# Designing a minibinder against a Salmonella imine deaminase

An arginine stands on a helix of the reactive intermediate/imine deaminase from Salmonella, with charged residues on one side of it and a methionine and two phenylalanines nearby. This mixed surface is the site for a 92-residue minibinder.

Target sequence: MNVIINSPDAPAAVGPYVQAVKANGFIFVSGCIPLEPETNTLCPGGIKEQTRRVMMNLQAVLNADGLKFSHIVKTTCFIRDMNEFPEFNEVYESFFNGQFPARSCIEVCRLPRDALVEIEAIVSQ

Starting binder: GRRPGDRRYLVFVEYRNKKGRDRIAAYLVVRDENGEFKVLERNTLRANDEDRDMYYNALKREVDEVIYASQDEVPIGAGLDYDAVLDFMRRR

Predicted structure:
Amino acid sequence: MNVIINSPDAPAAVGPYVQAVKANGFIFVSGCIPLEPETNTLCPGGIKEQTRRVMMNLQAVLNADGLKFSHIVKTTCFIRDMNEFPEFNEVYESFFNGQFPARSCIEVCRLPRDALVEIEAIVSQ
Amino acid sequence: GRRPGDRRYLVFVEYRNKKGRDRIAAYLVVRDENGEFKVLERNTLRANDEDRDMYYNALKREVDEVIYASQDEVPIGAGLDYDAVLDFMRRR
């Protein structure tokens, strides 16, 4: 039985997707982009500001099921400019307490809303 | 990046949004060498210690001072209108 996760503290899903699905002991979290949850508008600023917004949106989704960043087993990170990877990485790292998930990070030509970063996650209890 | 001579403030304002949920508006504010204030970032957090602490820890090496303000001191508006927090900072 798949369970839909929907947090009022993260940007609302505005398309044919849900924020996350829980199935077979895993949670599959849709890619978070740096939208302000109250207005569903893109967070201004550069890669550091937008990465922080994405990580906070991810936290809100995890919190809806009582989970923390330490429960993430895999992230997939999409960034617009690999030259900004060190700044992205600094912010990303600051949300983990020394225990990091598996990760892929790739440069992409374009993200929704012209975001600089998007992160999806697979979570396990 | 951080410029020499700038001072950076993290301002937290707890408020209740139009849907009745308690929130924290977090502003990263810089004061330049000329004394001019500018908002670098605003984020909405859950109104709890976990979100506030996590957000602060992500920024602590870039922040010189943390300020807690009330909604009466910094009225929360829609969108990216920063006038209230900038007026608050100028009055300090």

All structures here are computed, and every outcome reflects a prediction model's score for the interface rather than a measurement. Each step makes one or more swaps in the template, the best design so far. Swaps always refer to binder residues.

1. What does E41L do? The binder's Glu41, on its third strand, forms a salt bridge with the target's Arg52, but also lies against the like-charged target Glu49. Result: the variant is far less likely to bind, by the model, and the template stays. No reliable placement emerges. Leucine removes the possible repulsion, but losing the salt bridge probably costs much more.

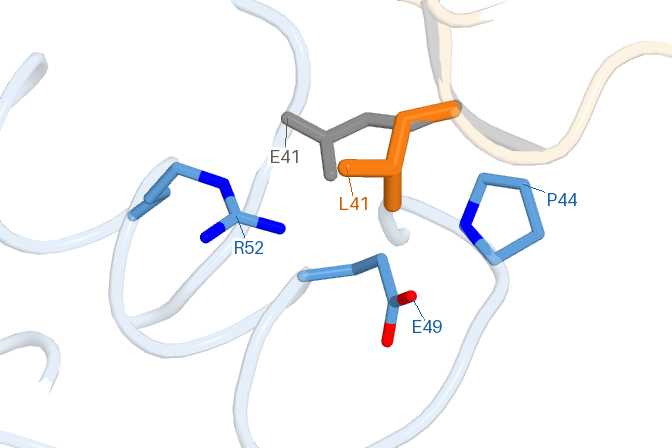
E41L, overlaid on the template's pose near target Pro44, Glu49 and Arg52, with the old side chain gray, the new one orange and the target's residues blue. Dashes in these pictures mark polar contacts in a single prediction; only those that persist from model to model count as bonds in the text.

2. How does Y15F+D51W fare? Tyr15, on the binder's first strand, only grazes target Glu38. Asp51, on its first helix, rests against target Met56 and hydrogen bonds to Gln59. Result: the pair is inferior by the score and is dropped. The model cannot settle on a complex. Tryptophan may be too bulky here, though the lost tyrosine hydroxyl could also contribute.

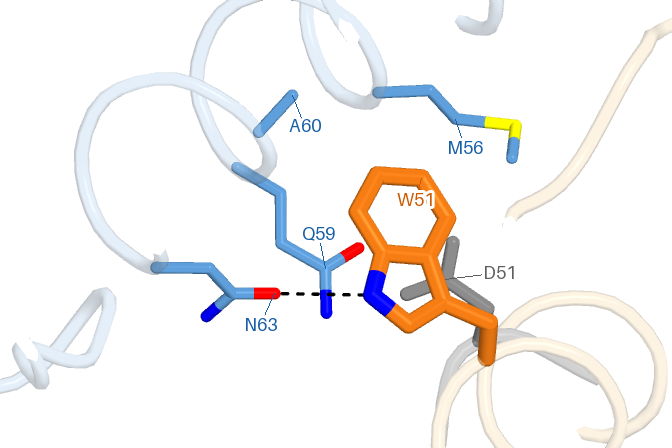
D51W with target Met56, Gln59, Ala60 and Asn63.

3. What happens with E62D? Glu62, in a binder loop, makes a salt bridge with target Lys48. Result: by the model, this design is less likely to bind, so the template is unchanged. Its position on the target is uncertain. Aspartate keeps the charge but is one carbon shorter, which suggests that reach matters.

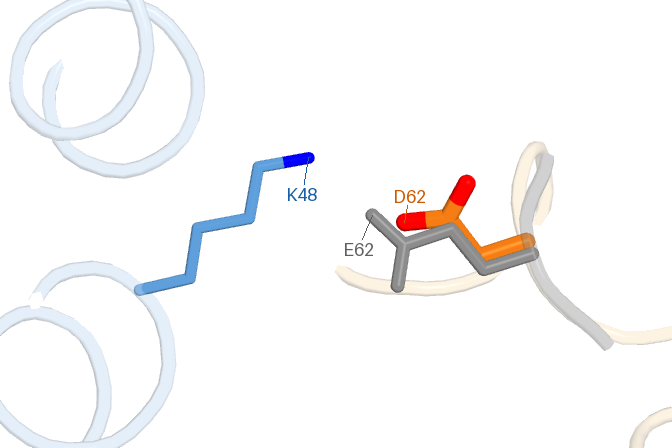
E62D with target Lys48.

4. What is the effect of D51S? This puts a small, neutral side chain in place of the aspartate that meets target Met56 and Gln59. Result: the swap is superior by the score and enters the template. Ser51 merely brushes Gln59, while the binder's Arg46 gains a salt bridge with target Asp9. The benefit may come from that neighboring adjustment, since position 51 itself now does less.

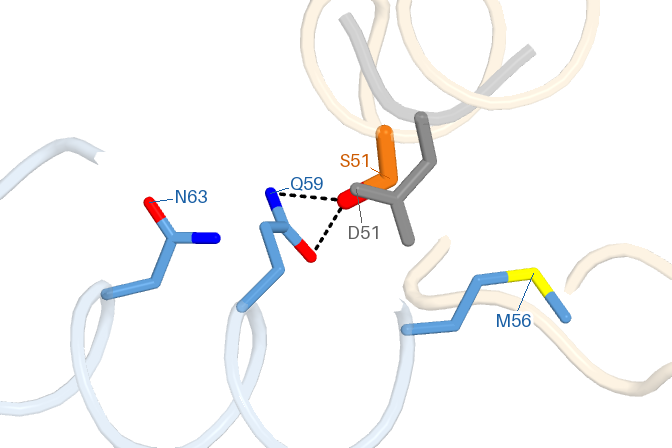
D51S with target Met56, Gln59 and Asn63.

5. What comes of Y15D+E41F+R42S+E50F? Besides Tyr15, with its light touch on target Glu38, this replaces three binder residues in salt bridges: Glu41 with target Arg52, Arg42 with Glu36, and Glu50 with Lys68. Result: the score rates the combination far inferior, and it is discarded. There is no dependable pose. Removing three charge pairs is a plausible cause, though the blame cannot be divided among the swaps.

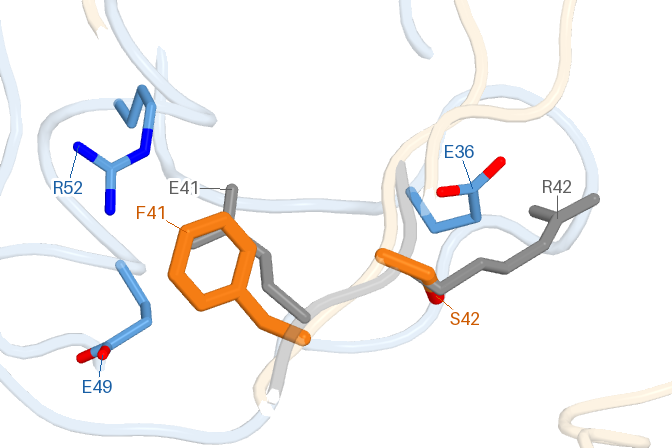
E41F and R42S, overlaid on the template's pose near target Glu36, Glu49 and Arg52.

6. How does E41R compare? It reverses the charge of the binder residue that touches both Glu49 and Arg52 on the target. Result: the model makes this variant much less likely to bind, and the template stands. No convincing complex appears. Arginine could in principle pair with Glu49, but it would also face Arg52, which seems to be the partner that counts.

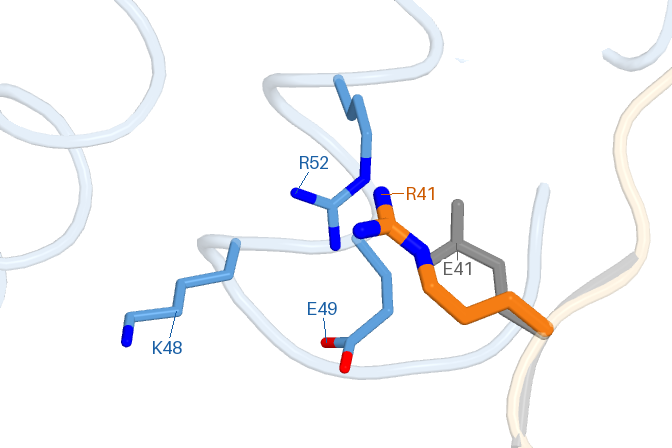
E41R, overlaid on the template's pose near target Lys48, Glu49 and Arg52.

7. What does N43T+R46K do? Both positions are on the binder's third strand, where Asn43 hydrogen bonds to target Arg53 and Arg46 lies against target Asp9 in a salt bridge. Result: this design is more likely to bind, by the model, and both swaps are carried forward. Thr43 keeps the bond to Arg53 and adds one to target Glu36. Lys46 keeps Asp9 and hydrogen bonds to target Asn63. The binder's Glu50 also reaches Asn63, and its Ala58 picks up contact with target Arg52. The richer polar network may explain the gain, but neither swap is tested alone.

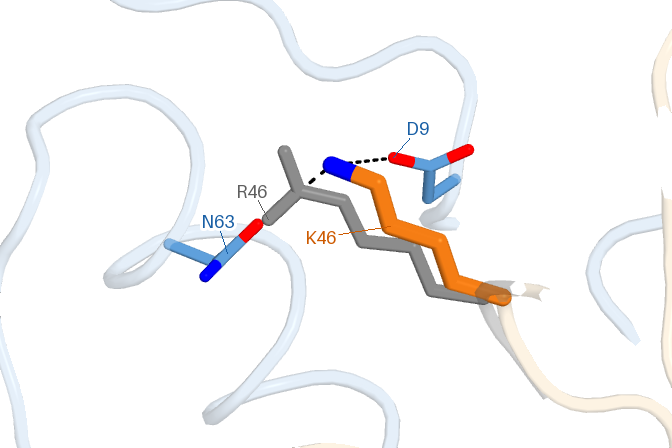
R46K with target Asp9 and Asn63.

8. What about E41D+Y55F? Glu41 holds the salt bridge to target Arg52, and Tyr55, on the binder's first helix, leans on Arg52 and Met56. Result: the pair is far inferior by the score and is left behind. The model finds no trustworthy arrangement. One swap shortens an acid and the other removes a hydroxyl, both beside Arg52, and this step cannot separate them.

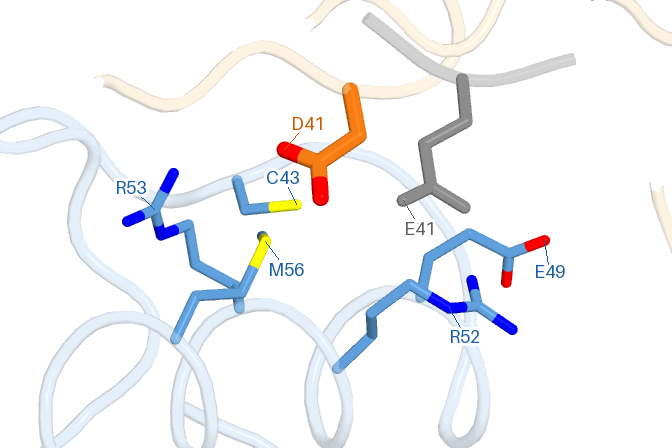
E41D with target Cys43, Glu49, Arg52, Arg53 and Met56.

9. How does R23M fare? Arg23, on the binder's second strand, forms salt bridges with target Asp9 and Glu38 and hydrogen bonds to the backbone of Pro8. Result: the variant is less likely to bind, by the model, and is not kept. Met23 still lies against Glu38 but makes none of those polar links. The binder partly compensates, with Tyr15 bonding to Glu38, Arg21 pairing with Asp9 and Met54 touching target Met56, although its Tyr55 loses Arg52. These acidic loops appear to prefer one arginine that ties them together.

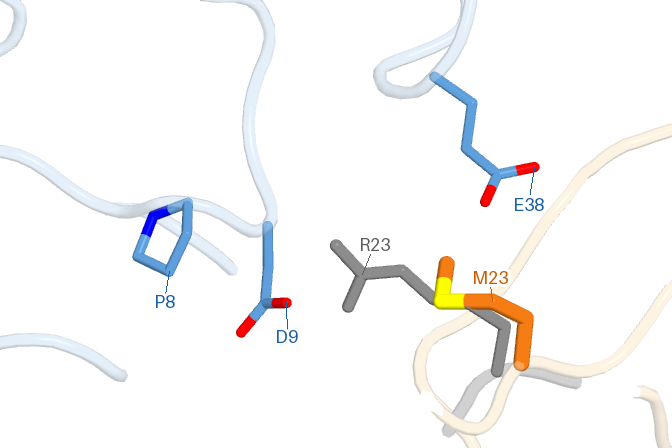
R23M with target Pro8, Asp9 and Glu38.

10. What happens with E41D+E62L? The two binder glutamates pair with target Arg52 and Lys48 respectively, and Glu62 also sits near the like-charged target Glu90. Result: by the score this is a greatly inferior design, so the template remains. Its docking is unresolved. Shortening one acid and removing the other may disrupt both salt bridges.

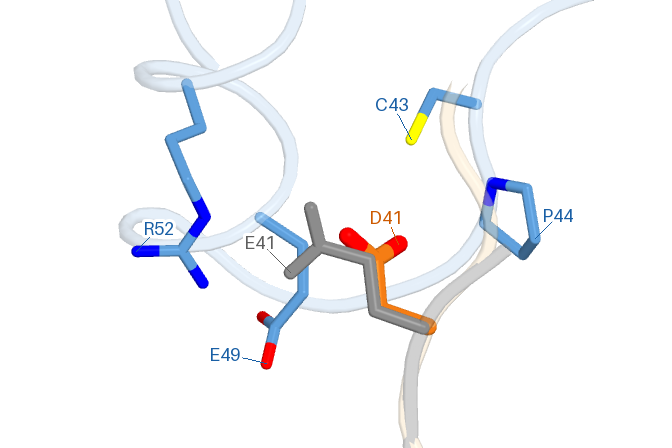
E41D, overlaid on the template's pose near target Cys43, Pro44, Glu49 and Arg52.

11. What does E41D do alone? The only change is to shorten the acid beside target Glu49 and Arg52. Result: the design is far less likely to bind, by the model, and is set aside. Again no clear pose forms. This swap could account for the losses in steps 8 and 10 without help from its partners. Since leucine, arginine and aspartate each fare badly alone, position 41 seems to need both glutamate's charge and its length.

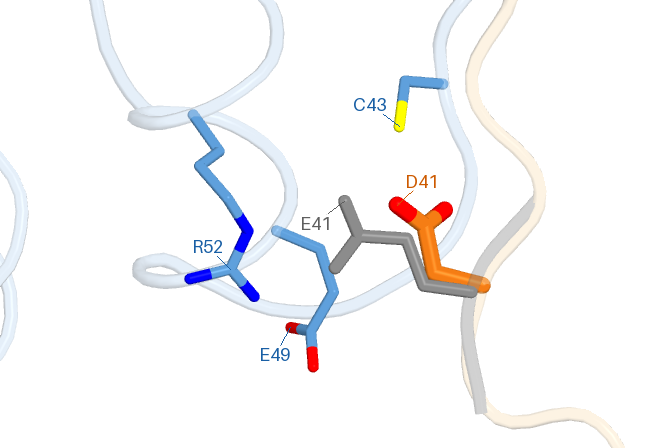
E41D, overlaid on the template's pose near target Cys43, Glu49 and Arg52.

12. What is the effect of E62R? A positive side chain replaces the binder glutamate that pairs with target Lys48 and lies near Glu90. Result: the swap proves far inferior by the score and is dropped. The model cannot place the binder with any assurance. Repulsion from Lys48 probably outweighs any attraction to Glu90. As with aspartate and leucine here, the simplest reading is that Lys48 needs a long acid.

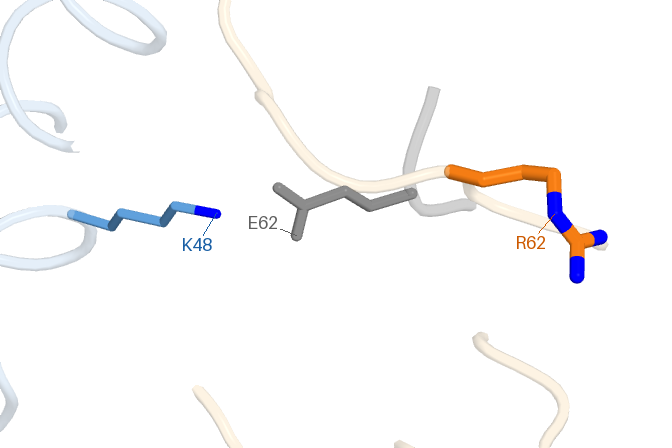
E62R, overlaid on the template's pose near target Lys48.

13. How does A25K+M54N+A58Q+R61D compare? On the binder's first helix, Met54 nestles against target Gln59, Phe69 and Phe95, and Ala58 against Arg52 and Phe95. Ala25, on the second strand, and Arg61, in a loop, have no consistent target contact. Result: this variant is much less likely to bind, by the model, and none of it is kept. No well-defined complex results. Polar amides may suit the phenylalanine patch poorly, although the other swaps could also contribute.

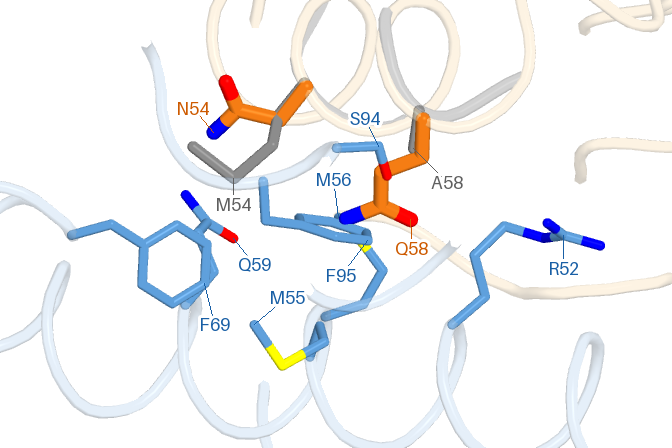
M54N and A58Q, overlaid on the template's pose near target Arg52, Met55, Met56, Gln59, Phe69, Ser94 and Phe95.

14. What comes of S51D? Ser51 now skims target Met56 and Gln59, and the swap restores the starting residue in a binder that carries Thr43 and Lys46. Result: the score rates it superior, and it becomes the template. Asp51 again rests on Met56 and hydrogen bonds to Gln59. The binder's Met54 gains Met56 and its Asn57 bonds to the backbone of target Ser94, while Glu62 no longer sits close to Glu90. The binder's Thr43 and Glu50 lose their bonds to Glu36 and Asn63. The contacts do not readily explain why both this swap and its reverse help; the preference may depend on the surrounding residues.

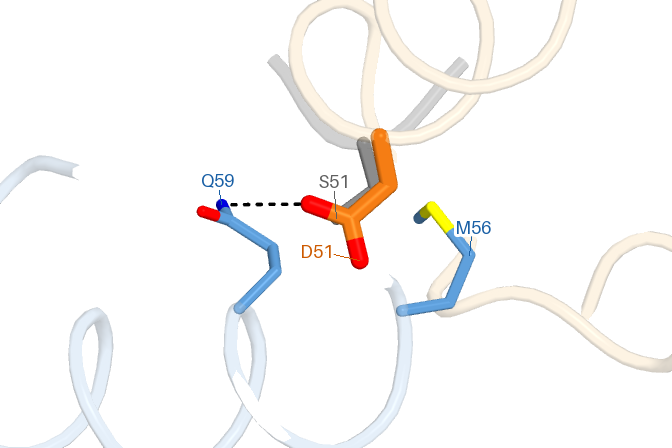
S51D with target Met56 and Gln59.

15. What does V29I+M54L+L59M+R61D do? The binder's Val29, on the second strand, has no regular target contact, while Met54 touches target Met56, Gln59, Phe69 and Phe95. In the binder's loop, Leu59 lies against target Arg52, and Arg61 now forms a salt bridge with Glu90. Result: the design is more likely to bind, by the model, and all four swaps join the template. Leu54 keeps its predecessor's contacts except Phe69, Met59 stays on Arg52, and neither Ile29 nor Asp61 steadily engages the target. The binder's Thr43 regains Glu36 and its Glu50 hydrogen bonds to Gln59, but Lys46 loses Asn63. Keeping nonpolar side chains at 54 and 59 probably preserves the fit, though no single swap can be credited.

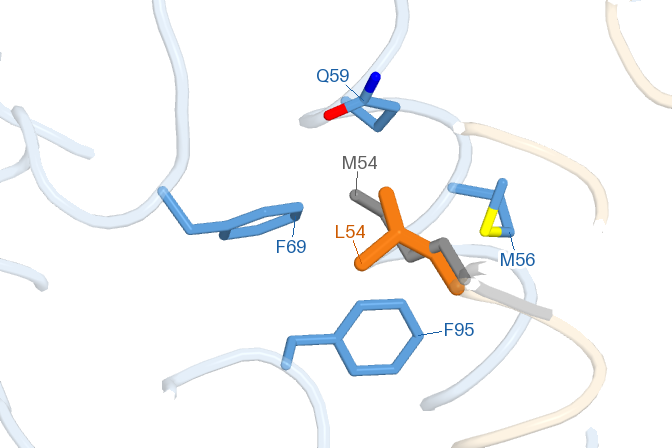
M54L with target Met56, Gln59, Phe69 and Phe95.

16. How does L54F+A58F fare? The binder's Leu54 sits against target Met56, Gln59 and Phe95, and Ala58 against Arg52 and Phe95. Result: the pair is far inferior by the score, leaving the template as it is. The predicted placement is unreliable. Two rings may crowd a space that fits leucine and alanine, though either swap alone could be responsible.

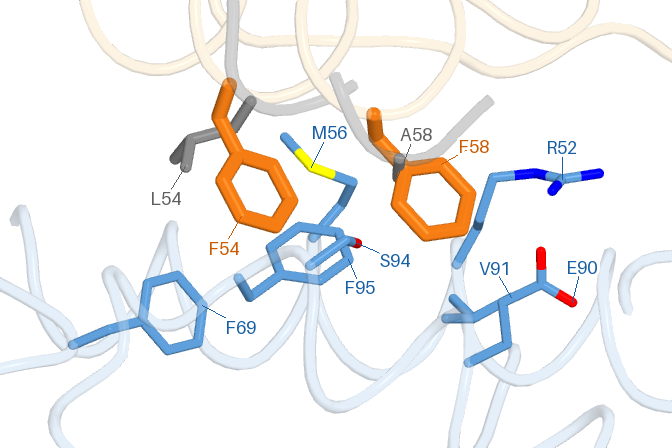
L54F and A58F, overlaid on the template's pose near target Arg52, Met56, Phe69, Glu90, Val91, Ser94 and Phe95.

The best design is the template from step 15, which carries V29I+N43T+R46K+M54L+L59M+R61D relative to the start. By the score it is far superior to the starting binder, and its predicted interface is confident.

Final binder: GRRPGDRRYLVFVEYRNKKGRDRIAAYLIVRDENGEFKVLERTTLKANDEDRDLYYNAMKDEVDEVIYASQDEVPIGAGLDYDAVLDFMRRR

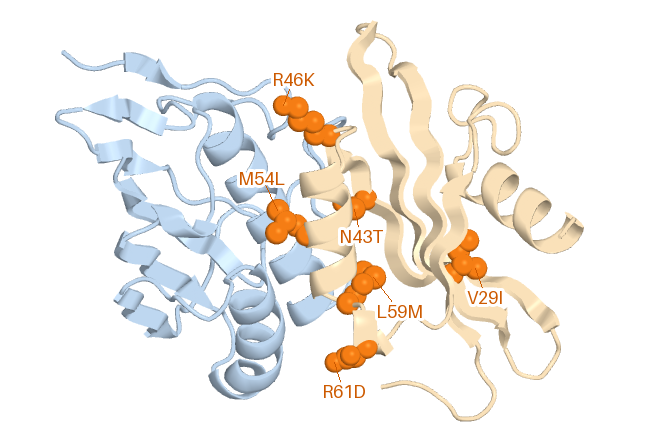
The final complex, with the target pale blue, the binder pale orange and side chains that differ from the start as orange spheres.

So what does this target want? Above all, the predictions favor glutamate at binder positions 41 and 62, facing target Arg52 and Lys48. They disfavor shortening or reversing either charge, even though another acid lies nearby.

Toward the target's acidic loops, they favor Arg23, which links Asp9, Glu38 and the Pro8 backbone. The best model adds binder Arg42 against Glu36, Lys46 against Asp9, and Thr43 and Thr44 hydrogen bonding to both Glu36 and Arg53.

Around target Met56 and Phe95, the predictions favor modest nonpolar side chains: leucine or methionine at binder position 54 and alanine at 58. Combinations placing amides or aromatic rings at both positions are disfavored. The binder's Tyr55 and Met59 flank target Arg52, and its Glu50 pairs with Lys68. At position 51, serine or aspartate is favored depending on context, with aspartate bonding to target Gln59 in the best design.